The target was a cystatin domain-containing protein from Solanaceae, the nightshade family. The site lay across β-strands and adjoining loops, where exposed hydrophobic side chains were bordered by lysines.

Target sequence: MRTTAMRSFCPTEHRPLFFPIYYRQIEQSNGFDIYDYPGISSLAGIGPYPEFNEEAELLTELANRAIREYNEKECNVFKYKLLKIEKVNTQLTGYREYFMTVKVFNLTLATPIETFQIHAAKRVYNNDKFILCCRPKEEAADG

Starting 79-residue minibinder: MLTKEEYRKKNAPLIGDMMEEAVDNIDDVEDPKEFAKAFMDKAGVKITDEEREVVIEIFVELYELYLEAHKEFGLSSNN

This is the structural model for those sequences.
């Protein structure tokens, strides 16, 4: 069941099915996958950020930090290196939050390319940066 | 006698360290085989000549795979 506040916030009644589908996608993917985004949503919601290359320096820094931390904390036999940021969703709260889907190279295996999901944030009013989640994508990739 | 995969598993930390150094300095690696030799000499690795040659072979193969992936997918920024 979708909240009445989300409907009253949306400027069009022509899209009542968008919110149930959208919220299911967000819930099922932990914010990383949005397939049928109609382009109008709350500023507080998670949405696609196709222009993410405009922040490539910041996002690459965040992704590299997340992967470095993953390599160290998980006591992995394998070391990963960032290859590419595939897609990014964003959310504005008290933080600028990024949900990044990335390709990584496993430096130790013969079959080296894997997909990771990285949730990172930057505080709006200063340069404080946080890695909230970094993990291999466990499901078969739809993309 | 160990298989190539058994050597890979045994030497995974060394191979990972070599790969990390090589990819971090990709513009400075002109000959991956010579890079691996120099790296192991500097690190003081104590392994037989047979094992050393297999480790070098594994590294070169992985590095060439990385170069192909980097060319195909590579990041635009040099950060």
């Amino acid at each position: 069941m979708r909240t009445t506040a989300m409907r009253s916030f949306c400027p069009t009644e022509h899209r009542p099915l968008f919110f149930p589908i959208y919220y299911r996608q967000i819930e099922q993917s932990n914010g990383f996958d949005i397939y049928d985004y109609p382009g109008i949503s709350s500023l507080a919601g998670i949405g696609p950020y196709p222009e993410f290359n405009e922040e490539a320096e910041l996002l690459t820094e965040l992704a590299n930090r997340a992967i470095r931390e993953y390599n160290e904390k998980e006591c992995n036999v394998f070391k990963y290196k960032l290859l590419k940021i595939e897609k990014v969703n964003t959310q504005l709260t008290g933080y600028r939050e990024y949900f990044m889907t990335v390709k990584v190279f496993n430096l130790t295996l013969a079959t080296p390319i894997e997909t990771f999901q990285i949730h990172a944030a930057k505080r709006v009013y200063n340069n404080d940066k946080f890695i909230l989640c970094c993990r291999p994508k466990e499901e078969a990739a739809d993309g | 006698m160990l298989t190539k995969e058994e050597y890979r598993k045994k030497n995974a930390p060394l191979i990972g360290d070599m790969m990390e150094e090589a990819v971090d300095n990709i513009d400075d690696v002109e000959d991956p085989k010579e890079f691996a030799k120099a790296f192991m000499d500097k690190a003081g690795v104590k392994i037989t000549d047979e094992e050393r040659e297999v480790v070098i072979e594994i590294f070169v193969e992985l590095y060439e795979l990385y170069l192909e992936a980097h060319k195909e997918f590579g990041l635009s920024s040099n950060n």

All structures were computed, and every statement about binding was a prediction drawn from a modelled interface, not a measurement. Initially, binder helix 1 faced target Lys79, Lys81 and Leu107, while helix 3 covered target Leu83, Phe105 and their neighbours. Each round mutated the binder and was compared with the parent sequence, the best design up to that point.

In the first round, p.Asp17Leu was predicted to weaken binding. The helix 1 aspartate had only grazed target Lys79, yet without it the complex could not be modelled reliably. Losing a negative charge near the lysine may have mattered.

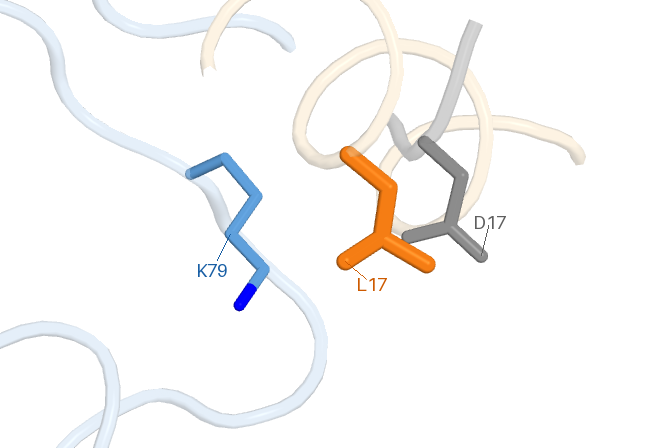
The p.Asp17Leu mutation beside target Lys79, with the old side chain gray, the new one orange and target residues blue. Only one of the repeated predictions is pictured each time, with dashes for its possible hydrogen bonds; only those that persist from model to model count as bonds in the text.

Combining p.Ala12Glu, p.His70Leu and p.Phe73Val was expected to enhance affinity, and this variant became the parent sequence. On helix 3, Leu70 settled against target Leu83, which histidine had merely brushed. Val73 kept the phenylalanine's contacts with target Leu83 and Lys84, reached Lys103 and hydrogen-bonded to Lys84 through the backbone. Glu12 stayed peripheral. Closer aliphatic packing around Leu83 plausibly helped, although no mutation could be credited alone.

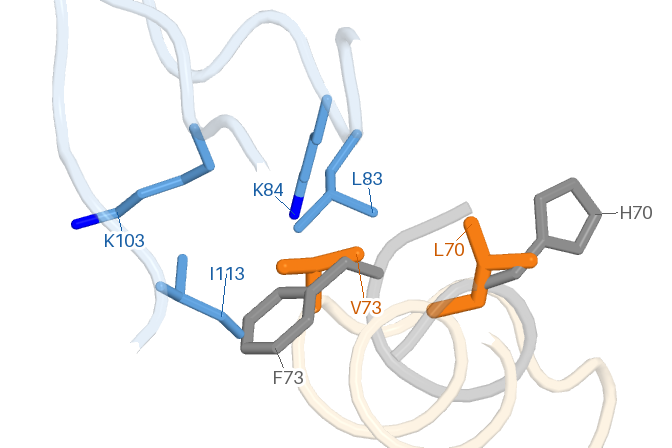
The p.Phe73Val and p.His70Leu mutations with target Leu83, Lys84, Lys103 and Ile113.

A variant carrying p.Val23Glu, p.Leu65Phe and p.Ala69Val scored far below the parent sequence and had no dependable bound arrangement. Val23 had rested against target Lys81, Leu65 against Ala110, and Ala69 against Leu83, Phe105 and Ile113. Glutamate might have complemented the lysine but sacrificed a nonpolar contact, while the larger helix 3 residues may have crowded the interface.

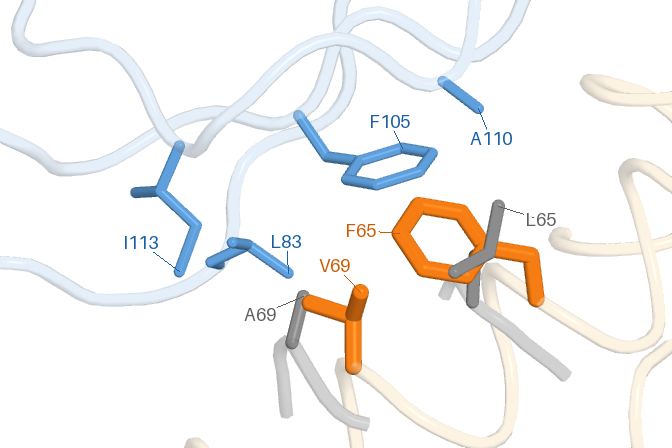
The p.Ala69Val and p.Leu65Phe mutations with target Leu83, Phe105, Ala110 and Ile113.

Together, p.Gly16Leu and p.Val73Ala were expected to reduce affinity. Leu16 added packing against target Lys79 and Leu107, but the salt bridges from binder Asp17 and Glu20 to Lys79 disappeared. Ala73 held on to target Lys84 while losing Leu83 and Lys103, suggesting that a methyl group was too short there.

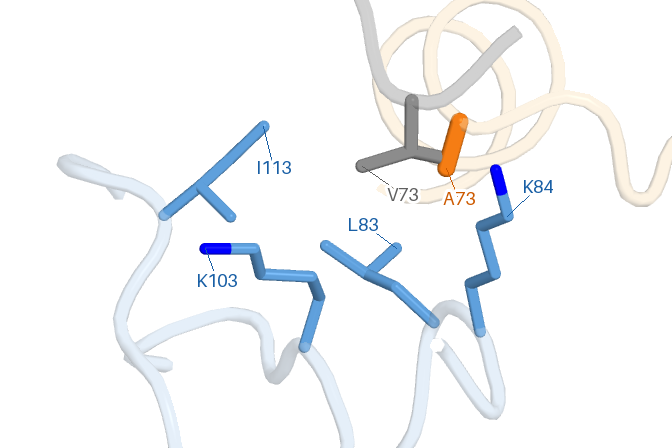
The p.Val73Ala mutation with target Leu83, Lys84, Lys103 and Ile113.

The pairing of p.Gly16Thr with p.Ile26Pro was predicted to strengthen binding, and both were carried forward. Thr16 lay against target Lys79, which glycine had scarcely reached, and binder Glu20 gained contact with target Leu107. Threonine may have filled a small gap. Loop position 26 made no stable target contact with either side chain, though proline could have helped by stiffening the loop.

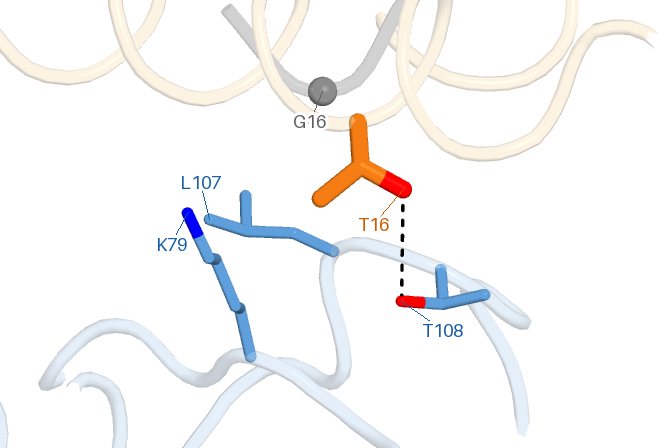
The p.Gly16Thr mutation with target Lys79, Leu107 and Thr108.

Introducing p.Met19Glu with p.Glu72Lys was predicted to weaken binding greatly, leaving the binder's placement uncertain. Met19 had leaned on target Leu107, and Glu72 on Ile113. A carboxylate would poorly replace methionine beside a leucine, and added positive charge may have been unwelcome at this lysine-rich site.

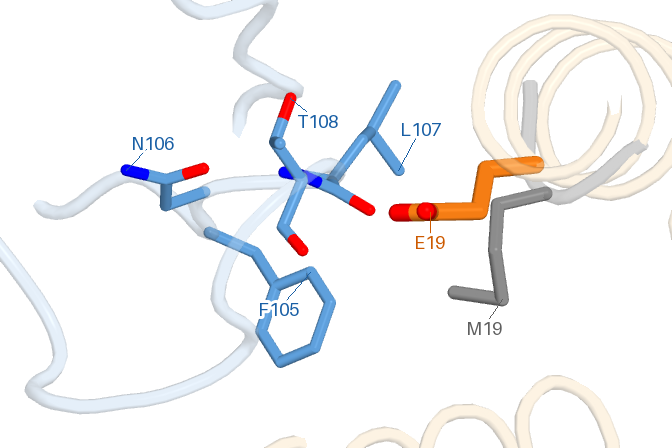
The p.Met19Glu variant laid onto the parent's pose, with target Phe105, Asn106, Leu107 and Thr108.

With p.Thr16Tyr and p.Leu65Met, the design scored far below the parent sequence. Tyr16 reached target Leu107 as well as Lys79, but binder Glu20 lost its contacts with both, as though displaced by the ring. Met65 kept target Ala110 and traded Thr111 for Phe105. As with Leu16, a bulky residue made a new contact while its neighbours' interactions suffered.

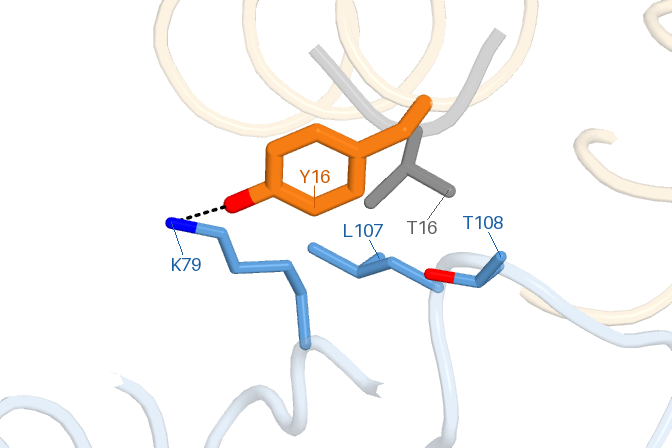
The p.Thr16Tyr mutation with target Lys79, Leu107 and Thr108.

Next, p.Thr16Ser and p.Leu65Gln were expected to reduce affinity. Serine, lacking threonine's methyl group, only skimmed target Lys79 and Thr108, and binder Glu20 lost Leu107. The more polar Gln65 retained target Ala110 but not Thr111. Both mutations thus thinned the packing.

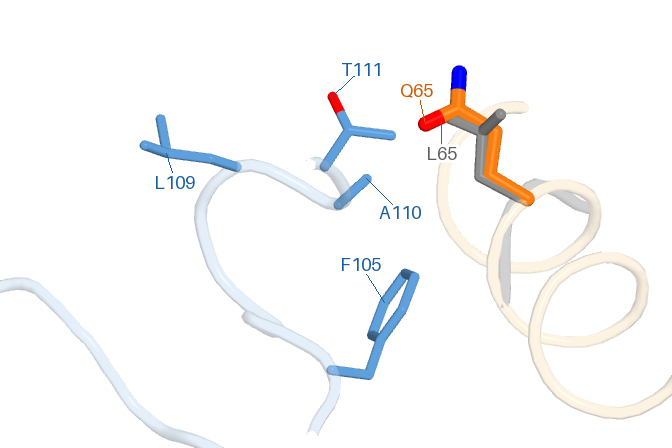
The p.Leu65Gln mutation with target Phe105, Leu109, Ala110 and Thr111.

When p.Thr16Ser was paired with p.Glu72Gln instead, it was again predicted to weaken binding. Gln72 preserved the contact with target Ile113, whereas the losses around Ser16 recurred. This pointed to the threonine methyl as useful, although removing the charge at 72 could also have contributed.

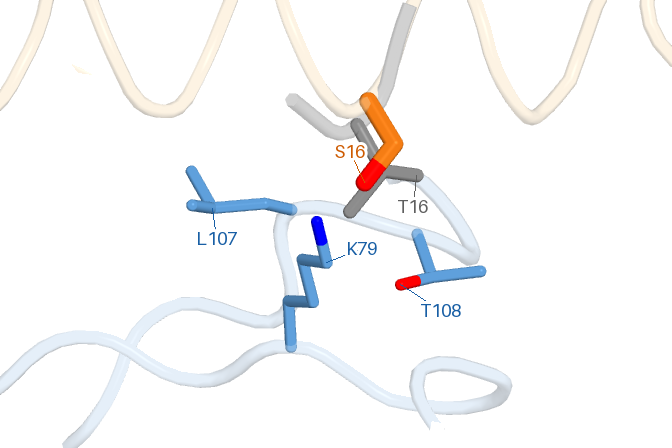
The p.Thr16Ser mutation with target Lys79, Leu107 and Thr108.

The combination of p.Glu12Asp, p.Asp17Glu and p.Tyr66Arg was expected to reduce affinity sharply, and no convincing complex emerged. Glu12 had met target Thr108, and Asp17 had lain at the edge of Lys79; both replacements conserved charge. The likelier cause was arginine, which put a charge where the Tyr66 ring had covered target Leu83 and Phe105.

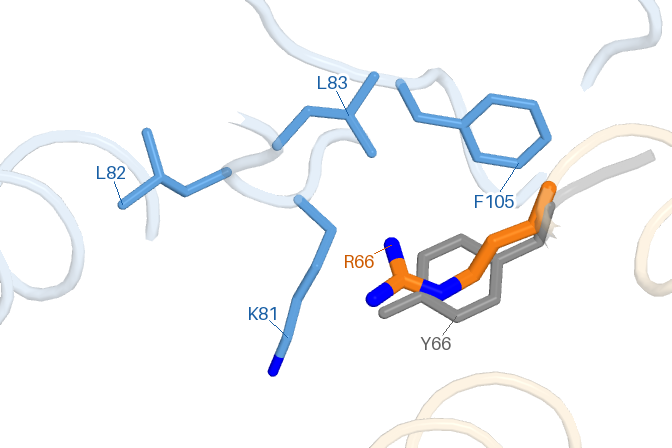
The p.Tyr66Arg mutation with target Lys81, Leu82, Leu83 and Phe105.

On its own, p.Leu62Asn was predicted to strengthen binding and was adopted into the parent sequence. The helix 3 leucine had made glancing contacts with target Phe105, Leu107, Leu109 and Ala110. Asparagine fitted more closely against Ala110, and binder Leu65 gained Phe105. A more compact residue may have let the helix seat better, despite the hydrophobic surroundings.

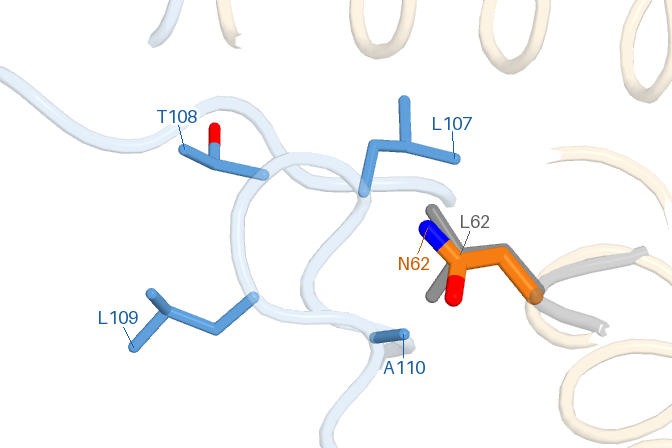
The p.Leu62Asn mutation with target Leu107, Thr108, Leu109 and Ala110.

The p.Pro13Gly variant scored level with the parent sequence and was not retained. Neither residue at this helix 1 position engaged the target consistently.

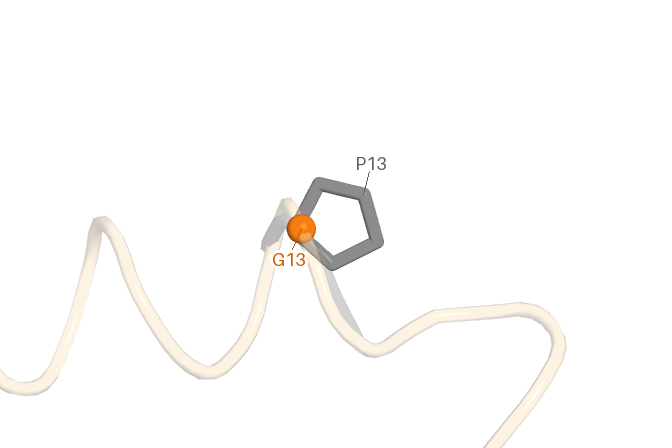
The p.Pro13Gly mutation, with no target residue close enough to be drawn.

Likewise, p.Glu20Gln left predicted affinity essentially unchanged, so glutamate stayed. Glutamine gave up the salt bridge to target Lys79 but still lay against Leu107. That ion pair therefore seemed dispensable, and its loss alone probably did not explain the results with Leu16 and Tyr16.

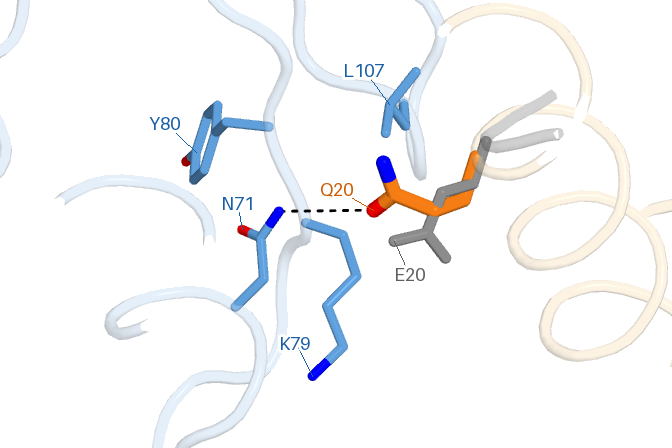
The p.Glu20Gln mutation with target Asn71, Lys79, Tyr80 and Leu107.

Exchanging side chains through p.Leu65Ala and p.Ala69Leu was predicted to weaken binding substantially. Ala65 no longer reached target Phe105. Leu69 touched Phe105 and Ile113 but lost the alanine's contacts with Leu83 and Pro112, and binder Glu72 lost Ile113. A new hydrogen bond from binder Thr16 to target Thr108 did not compensate. The surface apparently favored the larger residue at 65 and the smaller at 69.

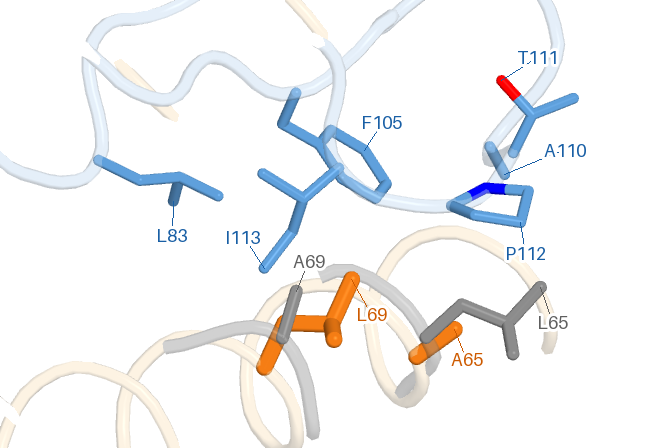
The p.Ala69Leu and p.Leu65Ala mutations with target Leu83, Phe105, Ala110, Thr111, Pro112 and Ile113.

A variant with p.Leu65His and p.Tyr66Ile scored far below the parent sequence. His65 exchanged packing against target Phe105 for a hydrogen bond to the Ala110 backbone. Ile66 kept Phe105 but lost Leu83, while binder Ala69 shifted from Leu83 and Pro112 to Ile113. The hydrogen bond seemed a poor return for the hydrophobic coverage lost.

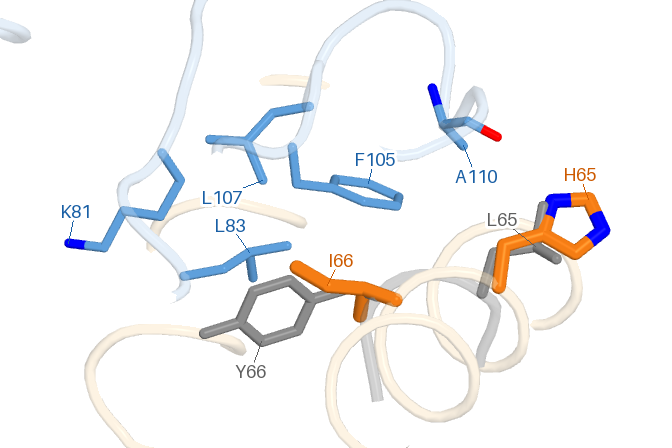
The p.Tyr66Ile and p.Leu65His mutations with target Lys81, Leu83, Phe105, Leu107 and Ala110.

The p.Asn62Ser mutation was expected to leave affinity about the same and was not kept. Serine touched target Ala110 and Phe105 only lightly; binder Thr16 gained a hydrogen bond to Thr108, and Ala69 lost Pro112. The benefit at 62 thus appeared not to require asparagine's amide.

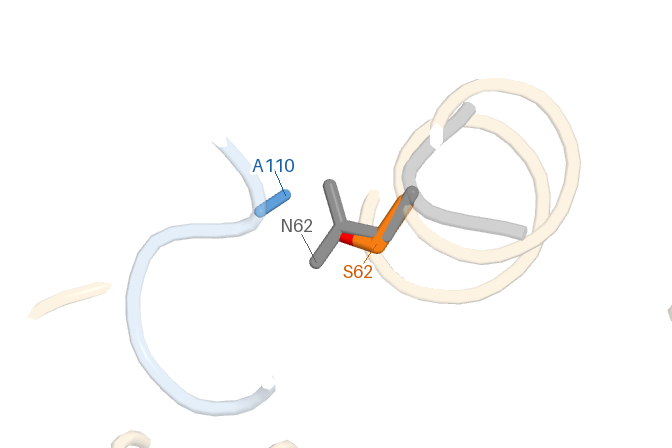
The p.Asn62Ser mutation beside target Ala110.

The best design overall carried p.Ala12Glu, p.Gly16Thr, p.Ile26Pro, p.Leu62Asn, p.His70Leu and p.Phe73Val. It scored far above the starting binder, and its interface was modelled with confidence.

Final sequence: MLTKEEYRKKNEPLITDMMEEAVDNPDDVEDPKEFAKAFMDKAGVKITDEEREVVIEIFVENYELYLEALKEVGLSSNN

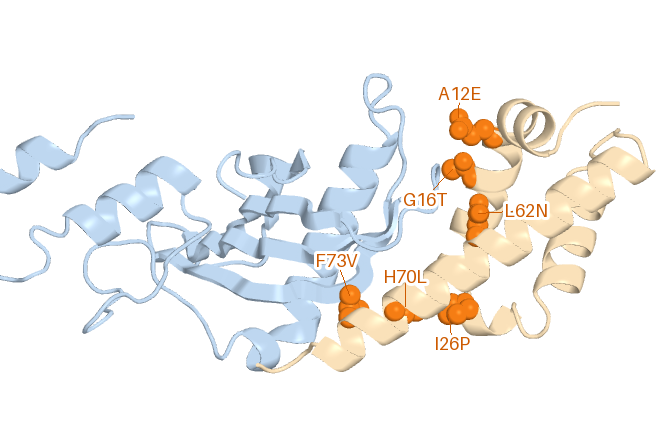
The whole final complex, with the target pale blue, the binder pale orange and side chains differing from the start as orange spheres.

The predictions favored a closely fitted hydrophobic face on helix 3 over target Leu83 and Phe105: leucine at 65, an aromatic tyrosine at 66, a small alanine at 69, and aliphatic residues at 70 and 73. Position 62, beside target Ala110, preferred a small polar residue to leucine. On helix 1, the favored arrangement placed a compact threonine at 16, nonpolar Met19 and Val23 against target Leu107, and acidic Asp17 and Asp24 near target Lys79 and Lys81, while the charge at 20 was optional. The changes to avoid were removing the acid at 17, enlarging 16 or 69, shrinking 16 or 73, replacing Leu65, and putting charges at 19, 23 or 66 or a lysine at 72. Except at 17, these cautions rested on combined mutations, so each individual contribution remained an inference.